Computed binder design against an HTH LytTR-type domain-containing protein

The target is an HTH LytTR-type domain-containing protein from Capnocytophaga, and the sequence shown may be only one domain of it.

Target sequence: MYVEAILNPNYVLMTQEGTYLVEYLIGEVVFTTSISRAMIFTDLHVAHRFKTLLYERFRIKVSVNTYIY

Starting design, an antibody Fv with a heavy chain (HC) and a light chain (LC), each numbered sequentially from its first residue: VH: QVQLQQPGAELVKPGASVKLSCKASGYDITYSIMNWVKQRPGQGLEWIGNIIIFSELTHYNEKFKNKATLTVDTSSSTAYMQLSSLTSDDSAVYYCANEEDGTVYWGQGTLVTVSA VL: DIVMTQAAPSVPVTPGESVSISCRSSKSLLIEGDIYGLYWFLQRPGQSPQLLIYRASNRQSGVPDRFSGSGSGTAFTLRISRVEAEDVGVYYCLQSLNMRGTFGAGTKLELK

This is the structural model for those sequences.
Amino acid sequence: MYVEAILNPNYVLMTQEGTYLVEYLIGEVVFTTSISRAMIFTDLHVAHRFKTLLYERFRIKVSVNTYIY
Amino acid sequence: QVQLQQPGAELVKPGASVKLSCKASGYDITYSIMNWVKQRPGQGLEWIGNIIIFSELTHYNEKFKNKATLTVDTSSSTAYMQLSSLTSDDSAVYYCANEEDGTVYWGQGTLVTVSA
Amino acid sequence: DIVMTQAAPSVPVTPGESVSISCRSSKSLLIEGDIYGLYWFLQRPGQSPQLLIYRASNRQSGVPDRFSGSGSGTAFTLRISRVEAEDVGVYYCLQSLNMRGTFGAGTKLELK
Repeated sequence: MYVEAILNPNYVLMTQEGTYLVEYLIGEVVFTTSISRAMIFTDLHVAHRFKTLLYERFRIKVSVNTYIY
Repeated sequence: QVQLQQPGAELVKPGASVKLSCKASGYDITYSIMNWVKQRPGQGLEWIGNIIIFSELTHYNEKFKNKATLTVDTSSSTAYMQLSSLTSDDSAVYYCANEEDGTVYWGQGTLVTVSA
Repeated sequence: DIVMTQAAPSVPVTPGESVSISCRSSKSLLIEGDIYGLYWFLQRPGQSPQLLIYRASNRQSGVPDRFSGSGSGTAFTLRISRVEAEDVGVYYCLQSLNMRGTFGAGTKLELK
């Protein structure tokens, strides 16, 4: 009922070019310039594992950024 | 020869839990997505959820988020779905389906029968 | 949540005819650019489902070219030219946005 969301921040994955991970399709990733459409991670550990996936599979470097909307 | 092996049947009692397995063979599932799908007898397909194997990131159909728990054991190439607090409404065939490189491979399904 | 509608629960067909199966979504299935999260599956009697079309219009390897997918936005069509007996079964559309799926209720293709 109250402000649990402020205590549990969300995360997004952002490229150096200022685009955000939207979707992981089979063997393909989709990025957008619109942060409001970004894939949301609620667990920081999972976000970092996905960051590792993007580099290991696609050689794409991202940062894990806090997102409060 | 990509194969997803599922047990053929599980007979379980109401109120119990069951853990269904889906063992992949014939390719490396590391970067794939494992989906789980329910089909009651004579009815259509319902998507339950998925897990992205490498990251273990999960997504659930809201209808099943308090029913199903998806996990993976990457060392054995086996994905799992645990169904909790079973009722007769959970009696169905449960498929695993693996998404890889523009392709989807399906298991043969596990028939879960919930019976007193 | 996205609602997927296959308005026809069954379609009777004579072998050799061409048919179309429709699928509509309650919101656009555009992911980005020209990528749509729309898939078509066939489930033949007694079998597991199989993928026919991915991302609205791409035929899965091994699927005959008499199957084609089209559409955009909220309206999608699976076309089957020169239907064969092996095409009997239930056809499902699936949306896959935000890594979450929703199947349509299915359209059963039946021989007359």

The structures and the changes in binding described here all come from a structure prediction model's own assessment of the interface; nothing was measured in the lab.

The first candidate carried two mutations in CDR-L1, LC Glu32 to Asp and LC Ile35 to Val. In the starting design, Glu32 formed a salt bridge with target Arg37 and packed against Val30 and Thr32, while Ile35 also rested on Val30. The pair was predicted to render the binder less potent at binding the target, so the starting design remained the running best. The model gave no reliable placement for the new side chains. Both are shorter than the originals, which may have cost reach toward Arg37 and Val30, but the two effects cannot be separated.

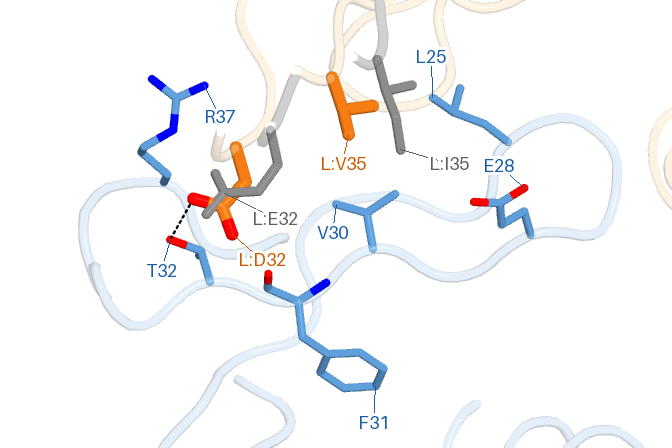
LC Glu32 to Asp and LC Ile35 to Val, with the old side chains in gray, the new ones in orange and target residues including Val30, Thr32 and Arg37 in blue. Each close-up shows one of several predicted models, with close polar atoms joined by dashes; the discussion ignores those that don't recur across predictions.

Next came HC Tyr31 to His in CDR-H1 together with LC Asn98 to Tyr in CDR-L3. Tyr31 made a backbone hydrogen bond to target Tyr24 and lay over Leu53 and Arg57; Asn98 made a backbone hydrogen bond to Glu23. It was these two mutations whose consequences were weighed, and predicted binding worsened. The running best was kept. With no trustworthy pose for either residue, the contacts do not say which was at fault. Histidine is smaller and more polar than tyrosine, so weaker cover over Leu53 is one possibility.

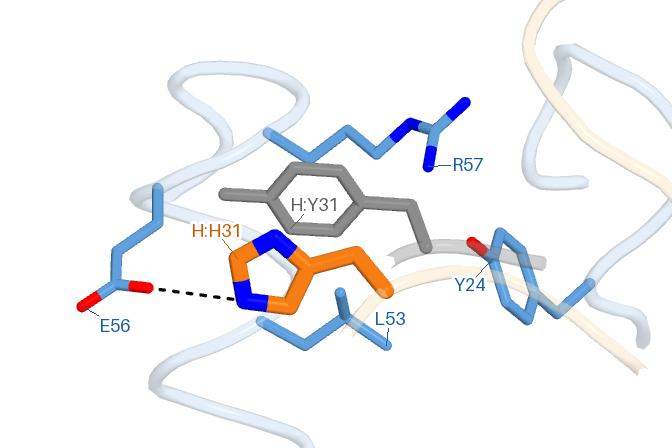
HC Tyr31 to His, shown with target residues Tyr24, Leu53, Glu56 and Arg57.

The third candidate paired HC Leu57 to Val in CDR-H2 with LC Leu97 to Ile in CDR-L3. Leu57 sat among target Phe41, Val46 and Phe50, whereas Leu97 only grazed Glu23. According to the structural model, the combination decreased binding to the target, and it was set aside. The new contacts were not resolved with confidence. Valine is a little smaller than leucine and may have filled the space near the two phenylalanines less well, though the change at Leu97 could have contributed.

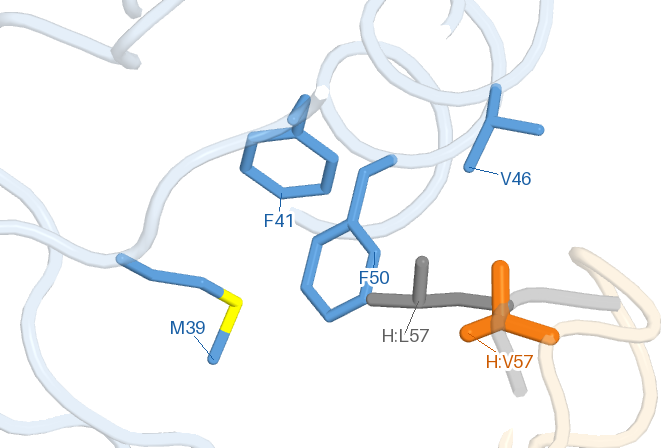
HC Leu57 to Val, shown with target residues Met39, Phe41, Val46 and Phe50.

HC Tyr31 was then changed to Ile, alongside LC Leu97 to Phe. The tyrosine's contacts were still those with Tyr24, Leu53 and Arg57, and Leu97 still met Glu23 only marginally. Binding to the target was assessed for the double variant, which was predicted to bind about as strongly as the running best and so did not replace it. Ile31 stayed on Leu53 and moved its backbone hydrogen bond from Tyr24 to Arg57, while Phe97 gained nothing. Nearby, HC Glu99 picked up a salt bridge with Arg57, but HC Ile52 lost Tyr24. These gains and losses may roughly cancel.

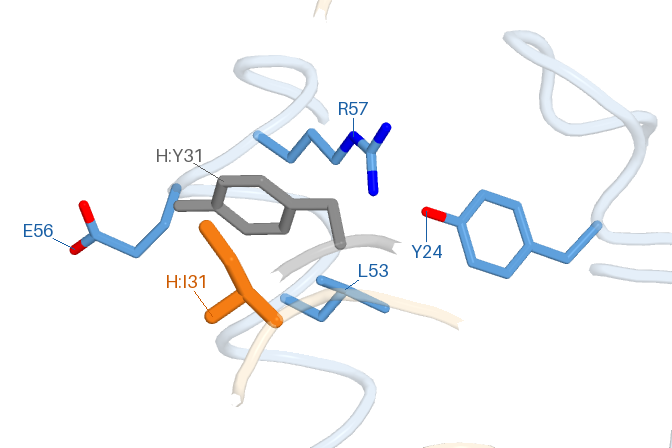
HC Tyr31 to Ile, shown with target residues Tyr24, Leu53, Glu56 and Arg57.

A single mutation followed, LC Glu32 to Tyr, at the CDR-L1 position that paired with target Arg37 and touched Val30 and Thr32. The change was predicted to render the binder less potent at binding the target, and the running best stood. The tyrosine could not be placed with confidence. Even so, it carries no negative charge with which to answer Arg37, and that is the likeliest cost.

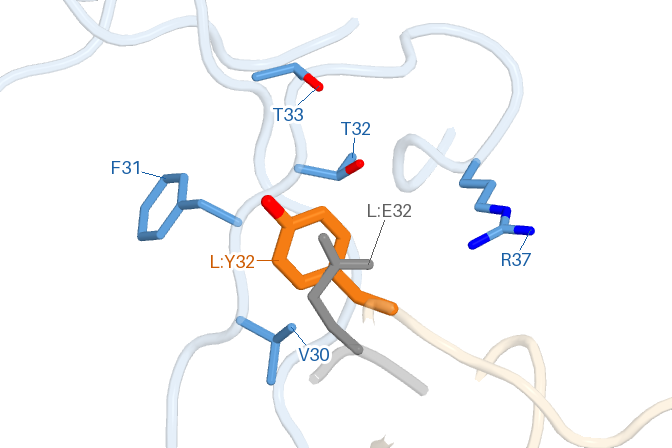
LC Glu32 to Tyr, shown with target residues Val30, Phe31, Thr32, Thr33 and Arg37.

Two loops changed in the next candidate: HC Gly102 to Met in CDR-H3 and LC Arg55 to Trp in CDR-L2. Gly102 had only a marginal contact with target Ile26, while Arg55 formed a salt bridge with Glu28 and packed on it. The reported consequence for this pair was that predicted binding worsened, and neither mutation was carried forward. No dependable new contacts emerged. Tryptophan cannot replace arginine's charge opposite Glu28, although the methionine may equally have been to blame.

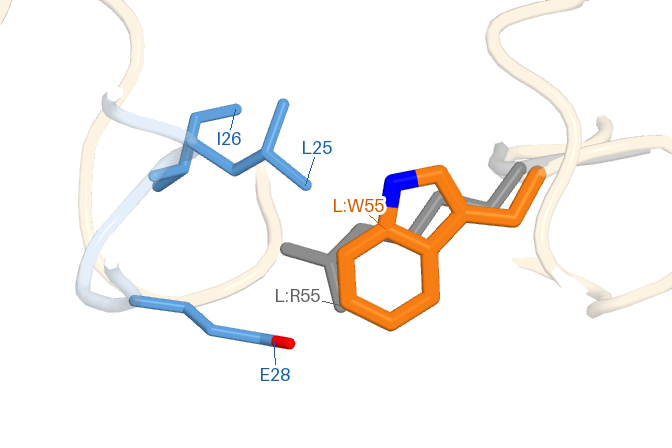
LC Arg55 to Trp, with the variant laid onto the earlier design's pose near target residues Leu25, Ile26 and Glu28.

LC Ile31 to Thr was tested alone. This CDR-L1 isoleucine packed against target Glu23, Leu25 and Val30, and its backbone hydrogen-bonded to Arg37. According to the structural model, the mutation decreased binding to the target, leaving the running best in place. The threonine's contacts remained uncertain. Its side chain is smaller and more polar, which probably suits the apolar surface of Leu25 and Val30 less well.

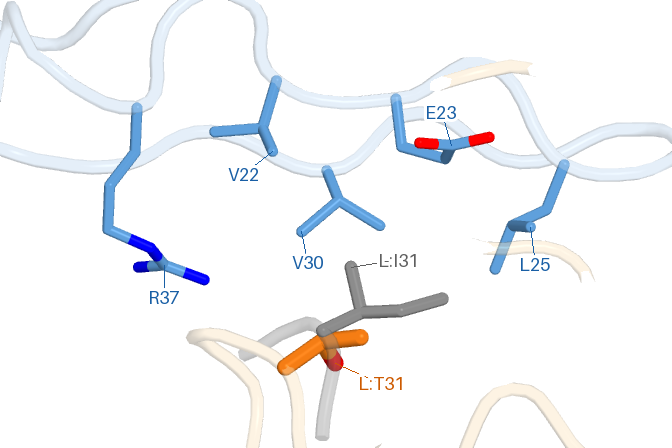
LC Ile31 to Thr, with the variant laid onto the earlier design's pose near target residues Val22, Glu23, Leu25, Val30 and Arg37.

HC Tyr31 came up again, this time as a lone change to Met. The tyrosine it replaced still held Tyr24 through its backbone and covered Leu53 and Arg57. The variant was predicted to bind the target less strongly than the running best, and was dropped. The model did not settle on a pose for the methionine. It is apolar, as is the isoleucine that had been tolerated here in a double mutant, so loss of polarity alone does not account for the result.

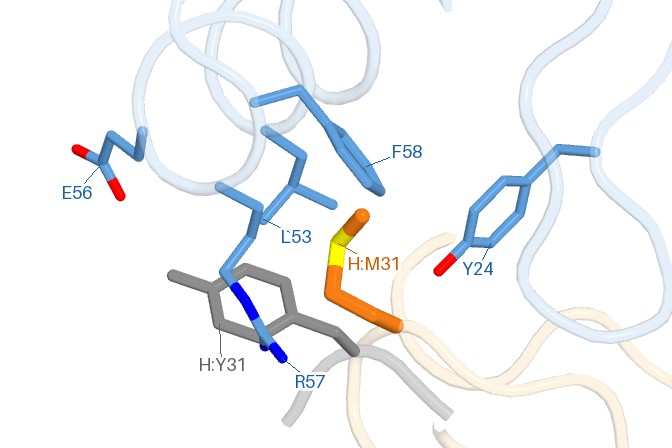
HC Tyr31 to Met, shown with target residues Tyr24, Leu53, Glu56, Arg57 and Phe58.

At HC Leu57, the next candidate removed the side chain altogether with a change to Gly. The leucine had been in contact with target Phe41, Val46 and Phe50. By prediction, the mutation rendered the binder neither more nor less potent at binding the target, and the running best was retained. Gly57 kept only a glancing contact with Val46, and LC Met99 lost its packing on Glu23. The leucine's contacts therefore seem to have contributed little to predicted binding.

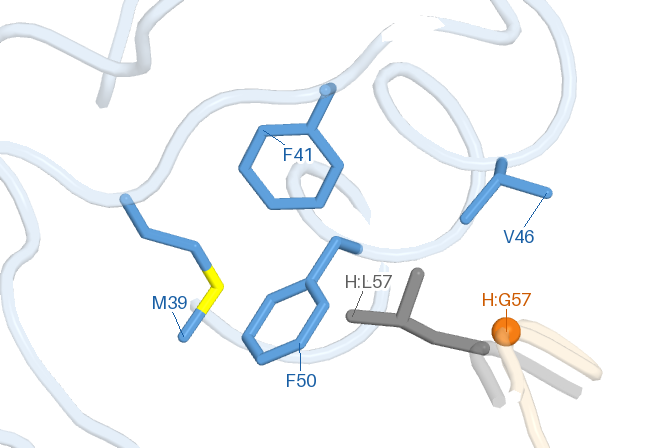
HC Leu57 to Gly, shown with target residues Met39, Phe41, Val46 and Phe50.

HC Gly102 to Arg and LC Arg55 to Met were then made together. As before, Gly102 barely met target Ile26, and Arg55 was the salt-bridge partner of Glu28. For this pair the predicted consequence was that binding improved, and the double mutant became the running best. Arg102 now formed the salt bridge with Glu28 and a backbone-to-backbone hydrogen bond with Ile26, while Met55 still packed on Glu28. The side chain of HC Glu99 also hydrogen-bonded to the backbone of Ile26, and LC Tyr54 came to rest on that residue. The positive charge facing Glu28 had in effect moved from the light chain to the heavy chain, which may explain why losing Arg55 was affordable; the share owed to each mutation is unknown.

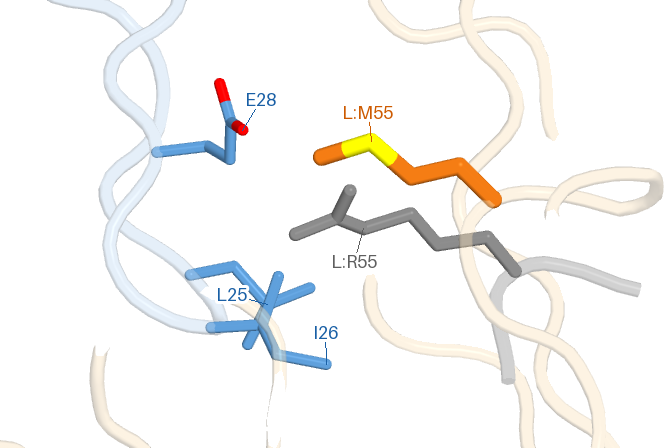
LC Arg55 to Met, shown with target residues Leu25, Ile26 and Glu28.

On this new background, LC Ile31 was changed to Phe. The isoleucine packed on target Glu23 and Val30 and kept its backbone hydrogen bond to Arg37. According to the structural model, the mutation greatly decreased binding to the target, and the running best was unchanged. No credible contacts could be assigned to the phenylalanine. It is apolar like isoleucine but bulkier, so a shortage of room is a reasonable suspicion.

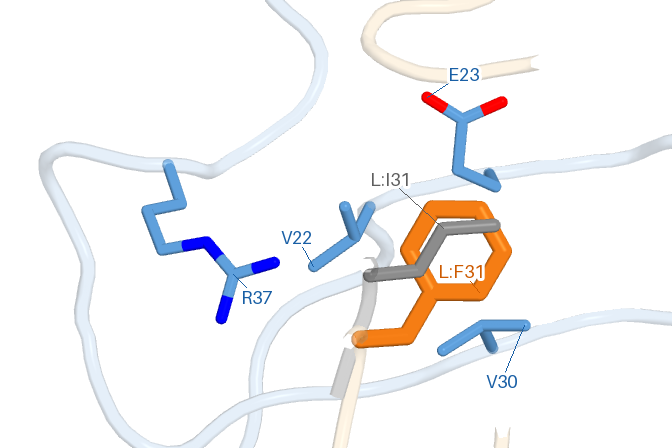
LC Ile31 to Phe, shown with target residues Val22, Glu23, Val30 and Arg37.

HC Leu57 was revisited with a change to Trp. The leucine still touched target Phe41, Val46 and Phe50. The variant was predicted to bind the target far more strongly than the running best, and took its place. Trp57 kept all three contacts and added Met39, and HC Asp101 gained a backbone-to-backbone hydrogen bond with Ile26. A large aromatic side chain probably covers this apolar patch in a way the leucine did not.

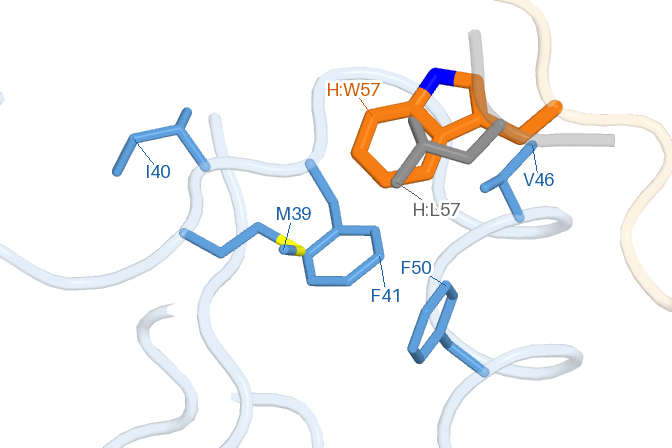
HC Leu57 to Trp, shown with target residues Met39, Ile40, Phe41, Val46 and Phe50.

The following candidate changed HC Phe54, also in CDR-H2, to Tyr. Phe54 packed on target Arg49, Thr52 and Leu53 and made a backbone hydrogen bond to Arg49. This mutation was predicted to render the binder less potent at binding the target, and it was not adopted. Tyr54 reproduced every one of those contacts; the only listed loss was the Asp101 hydrogen bond to Ile26. The contacts do not clearly explain the drop, though the added hydroxyl may be poorly accommodated beside Leu53.

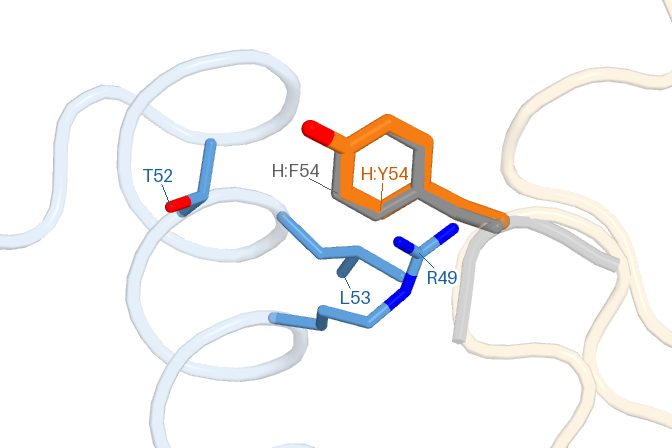
HC Phe54 to Tyr, shown with target residues Arg49, Thr52 and Leu53.

HC Tyr31 to Thr and HC Phe54 to Val were next combined. Tyr31 packed on target Leu53, Glu56 and Arg57 and held Tyr24 through its backbone, and Phe54 had the contacts just described. The outcome for this pair was a large predicted loss of binding, so both original residues stayed. Thr31 gave up Glu56, and Val54 gave up Thr52 and Leu53, though both backbone hydrogen bonds survived. In CDR-H3, the backbone hydrogen bonds from Asp101 and Arg102 to Ile26 disappeared. Two smaller side chains probably cover less of the target, but the blame cannot be divided between them.

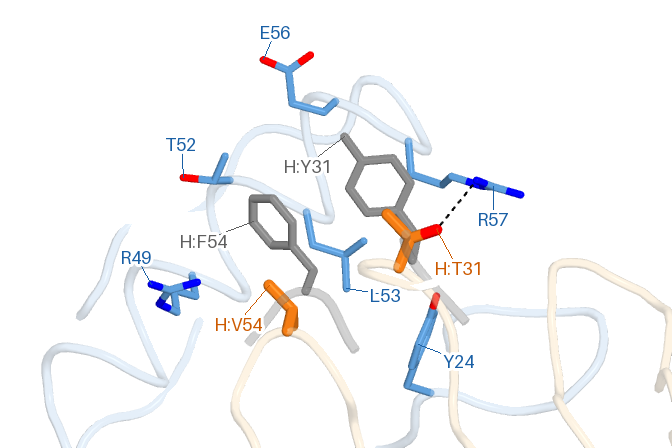
HC Tyr31 to Thr and HC Phe54 to Val, shown with target residues including Tyr24, Arg49, Leu53 and Arg57.

LC Glu32 was then replaced by Trp. By this stage the glutamate hydrogen-bonded to target Thr32 as well as pairing with Arg37 and packing on Val30 and Thr32. According to the structural model, the mutation sharply decreased binding to the target, and the running best held its place. Trp32 touched only Thr32. As with tyrosine, the probable cause is the loss of the negative charge opposite Arg37.

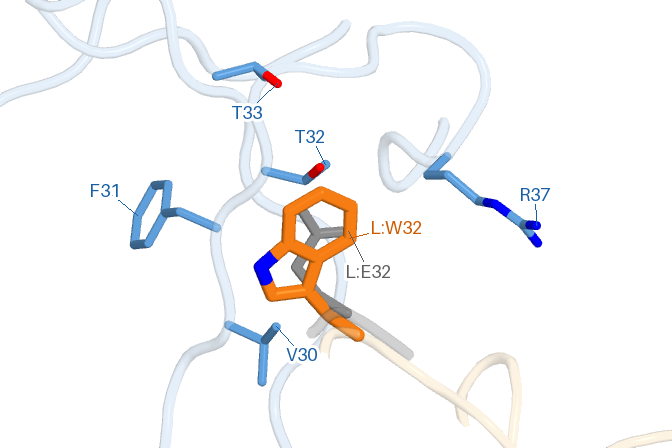
LC Glu32 to Trp, shown with target residues Val30, Phe31, Thr32, Thr33 and Arg37.

Another pair joined HC Ile33 to Phe in CDR-H1 with HC Asp101 to Tyr in CDR-H3. Ile33 packed on target Tyr24, and Asp101 shared a backbone-to-backbone hydrogen bond with Ile26. The double variant was predicted to bind the target far less strongly than the running best, and was rejected. Phe33 still met Tyr24, while Tyr101 turned to Gly27 and Phe58. The hydrogen bonds to Ile26 from Asp101 and Glu99 were gone, as was Arg102's packing on Glu28. The bulkier residue at 101 may have disturbed the loop, but the change at 33 cannot be excluded.

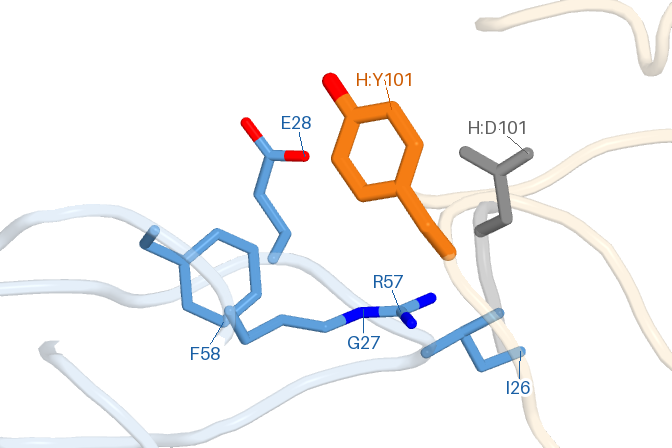
HC Asp101 to Tyr, shown with target residues Ile26, Gly27, Glu28, Arg57 and Phe58.

The last candidate changed HC Ser55 to Val in CDR-H2. The serine made only slight contact with target Val46, Arg49 and Phe50. The mutation was predicted to render the binder far more potent at binding the target, and it was carried forward. Val55 packed firmly on all three residues, even though the Asp101 hydrogen bond to Ile26 was lost again. An apolar side chain probably suits Val46 and Phe50 better than a small polar one.

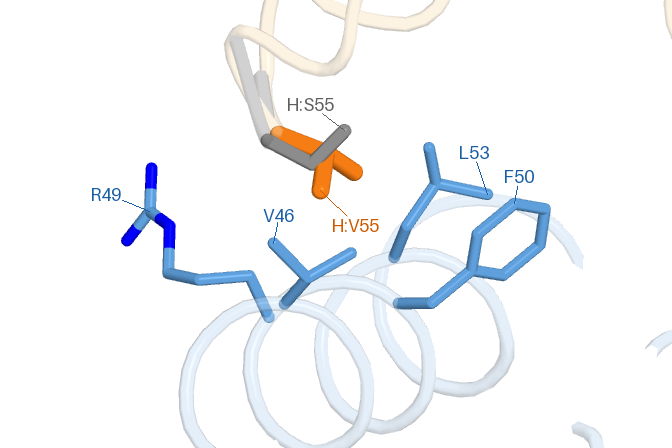
HC Ser55 to Val, shown with target residues Val46, Arg49, Phe50 and Leu53.

That candidate was the overall best. It combines HC Gly102 to Arg, LC Arg55 to Met, HC Leu57 to Trp and HC Ser55 to Val, and is predicted to bind far more strongly than the starting design.

Final design: VH: QVQLQQPGAELVKPGASVKLSCKASGYDITYSIMNWVKQRPGQGLEWIGNIIIFVEWTHYNEKFKNKATLTVDTSSSTAYMQLSSLTSDDSAVYYCANEEDRTVYWGQGTLVTVSA VL: DIVMTQAAPSVPVTPGESVSISCRSSKSLLIEGDIYGLYWFLQRPGQSPQLLIYMASNRQSGVPDRFSGSGSGTAFTLRISRVEAEDVGVYYCLQSLNMRGTFGAGTKLELK

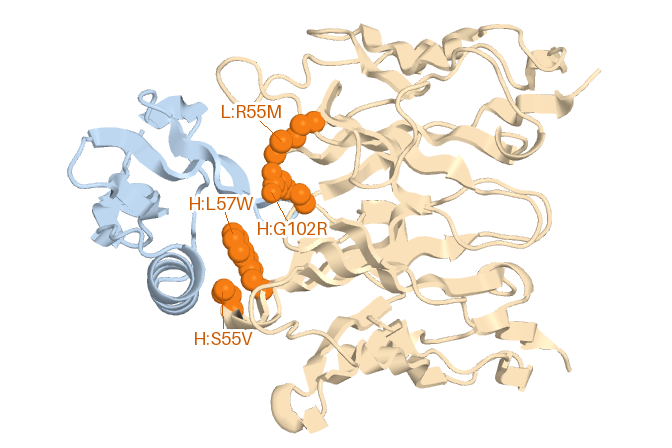
The whole final complex, with the target in pale blue, the binder in pale orange and the side chains that differ from the start as orange spheres.

What the predictions favor for this target is, first, a well-filled apolar contact from CDR-H2. HC position 57 wants a large aromatic: tryptophan helped greatly against Met39, Phe41, Val46 and Phe50, whereas glycine merely matched leucine, and valine lost ground in a double mutant. Position 55 wants a compact apolar residue such as valine. Phenylalanine is best kept at 54, since tyrosine weakened predicted binding and valine failed in company with another change.

Charge matters at two places. LC position 32 should remain glutamate, facing Arg37; tyrosine and tryptophan both did worse, as did the shorter aspartate in a double mutant. Target Glu28 favors a positive partner, and arginine at HC 102 with methionine at LC 55 served better than the original glycine and arginine, though only the pair was tested.

LC position 31 favors isoleucine, with threonine and phenylalanine both worse. At HC 31, tyrosine remains the safest choice: methionine was worse alone, histidine and threonine were worse in pairs, and isoleucine only held level in a pair. In CDR-H3, a bulky residue at 101 is best avoided, with the reservation that it was tried only alongside a change at 33. The Asp101 hydrogen bond to Ile26 appears dispensable, since the best design lacks it.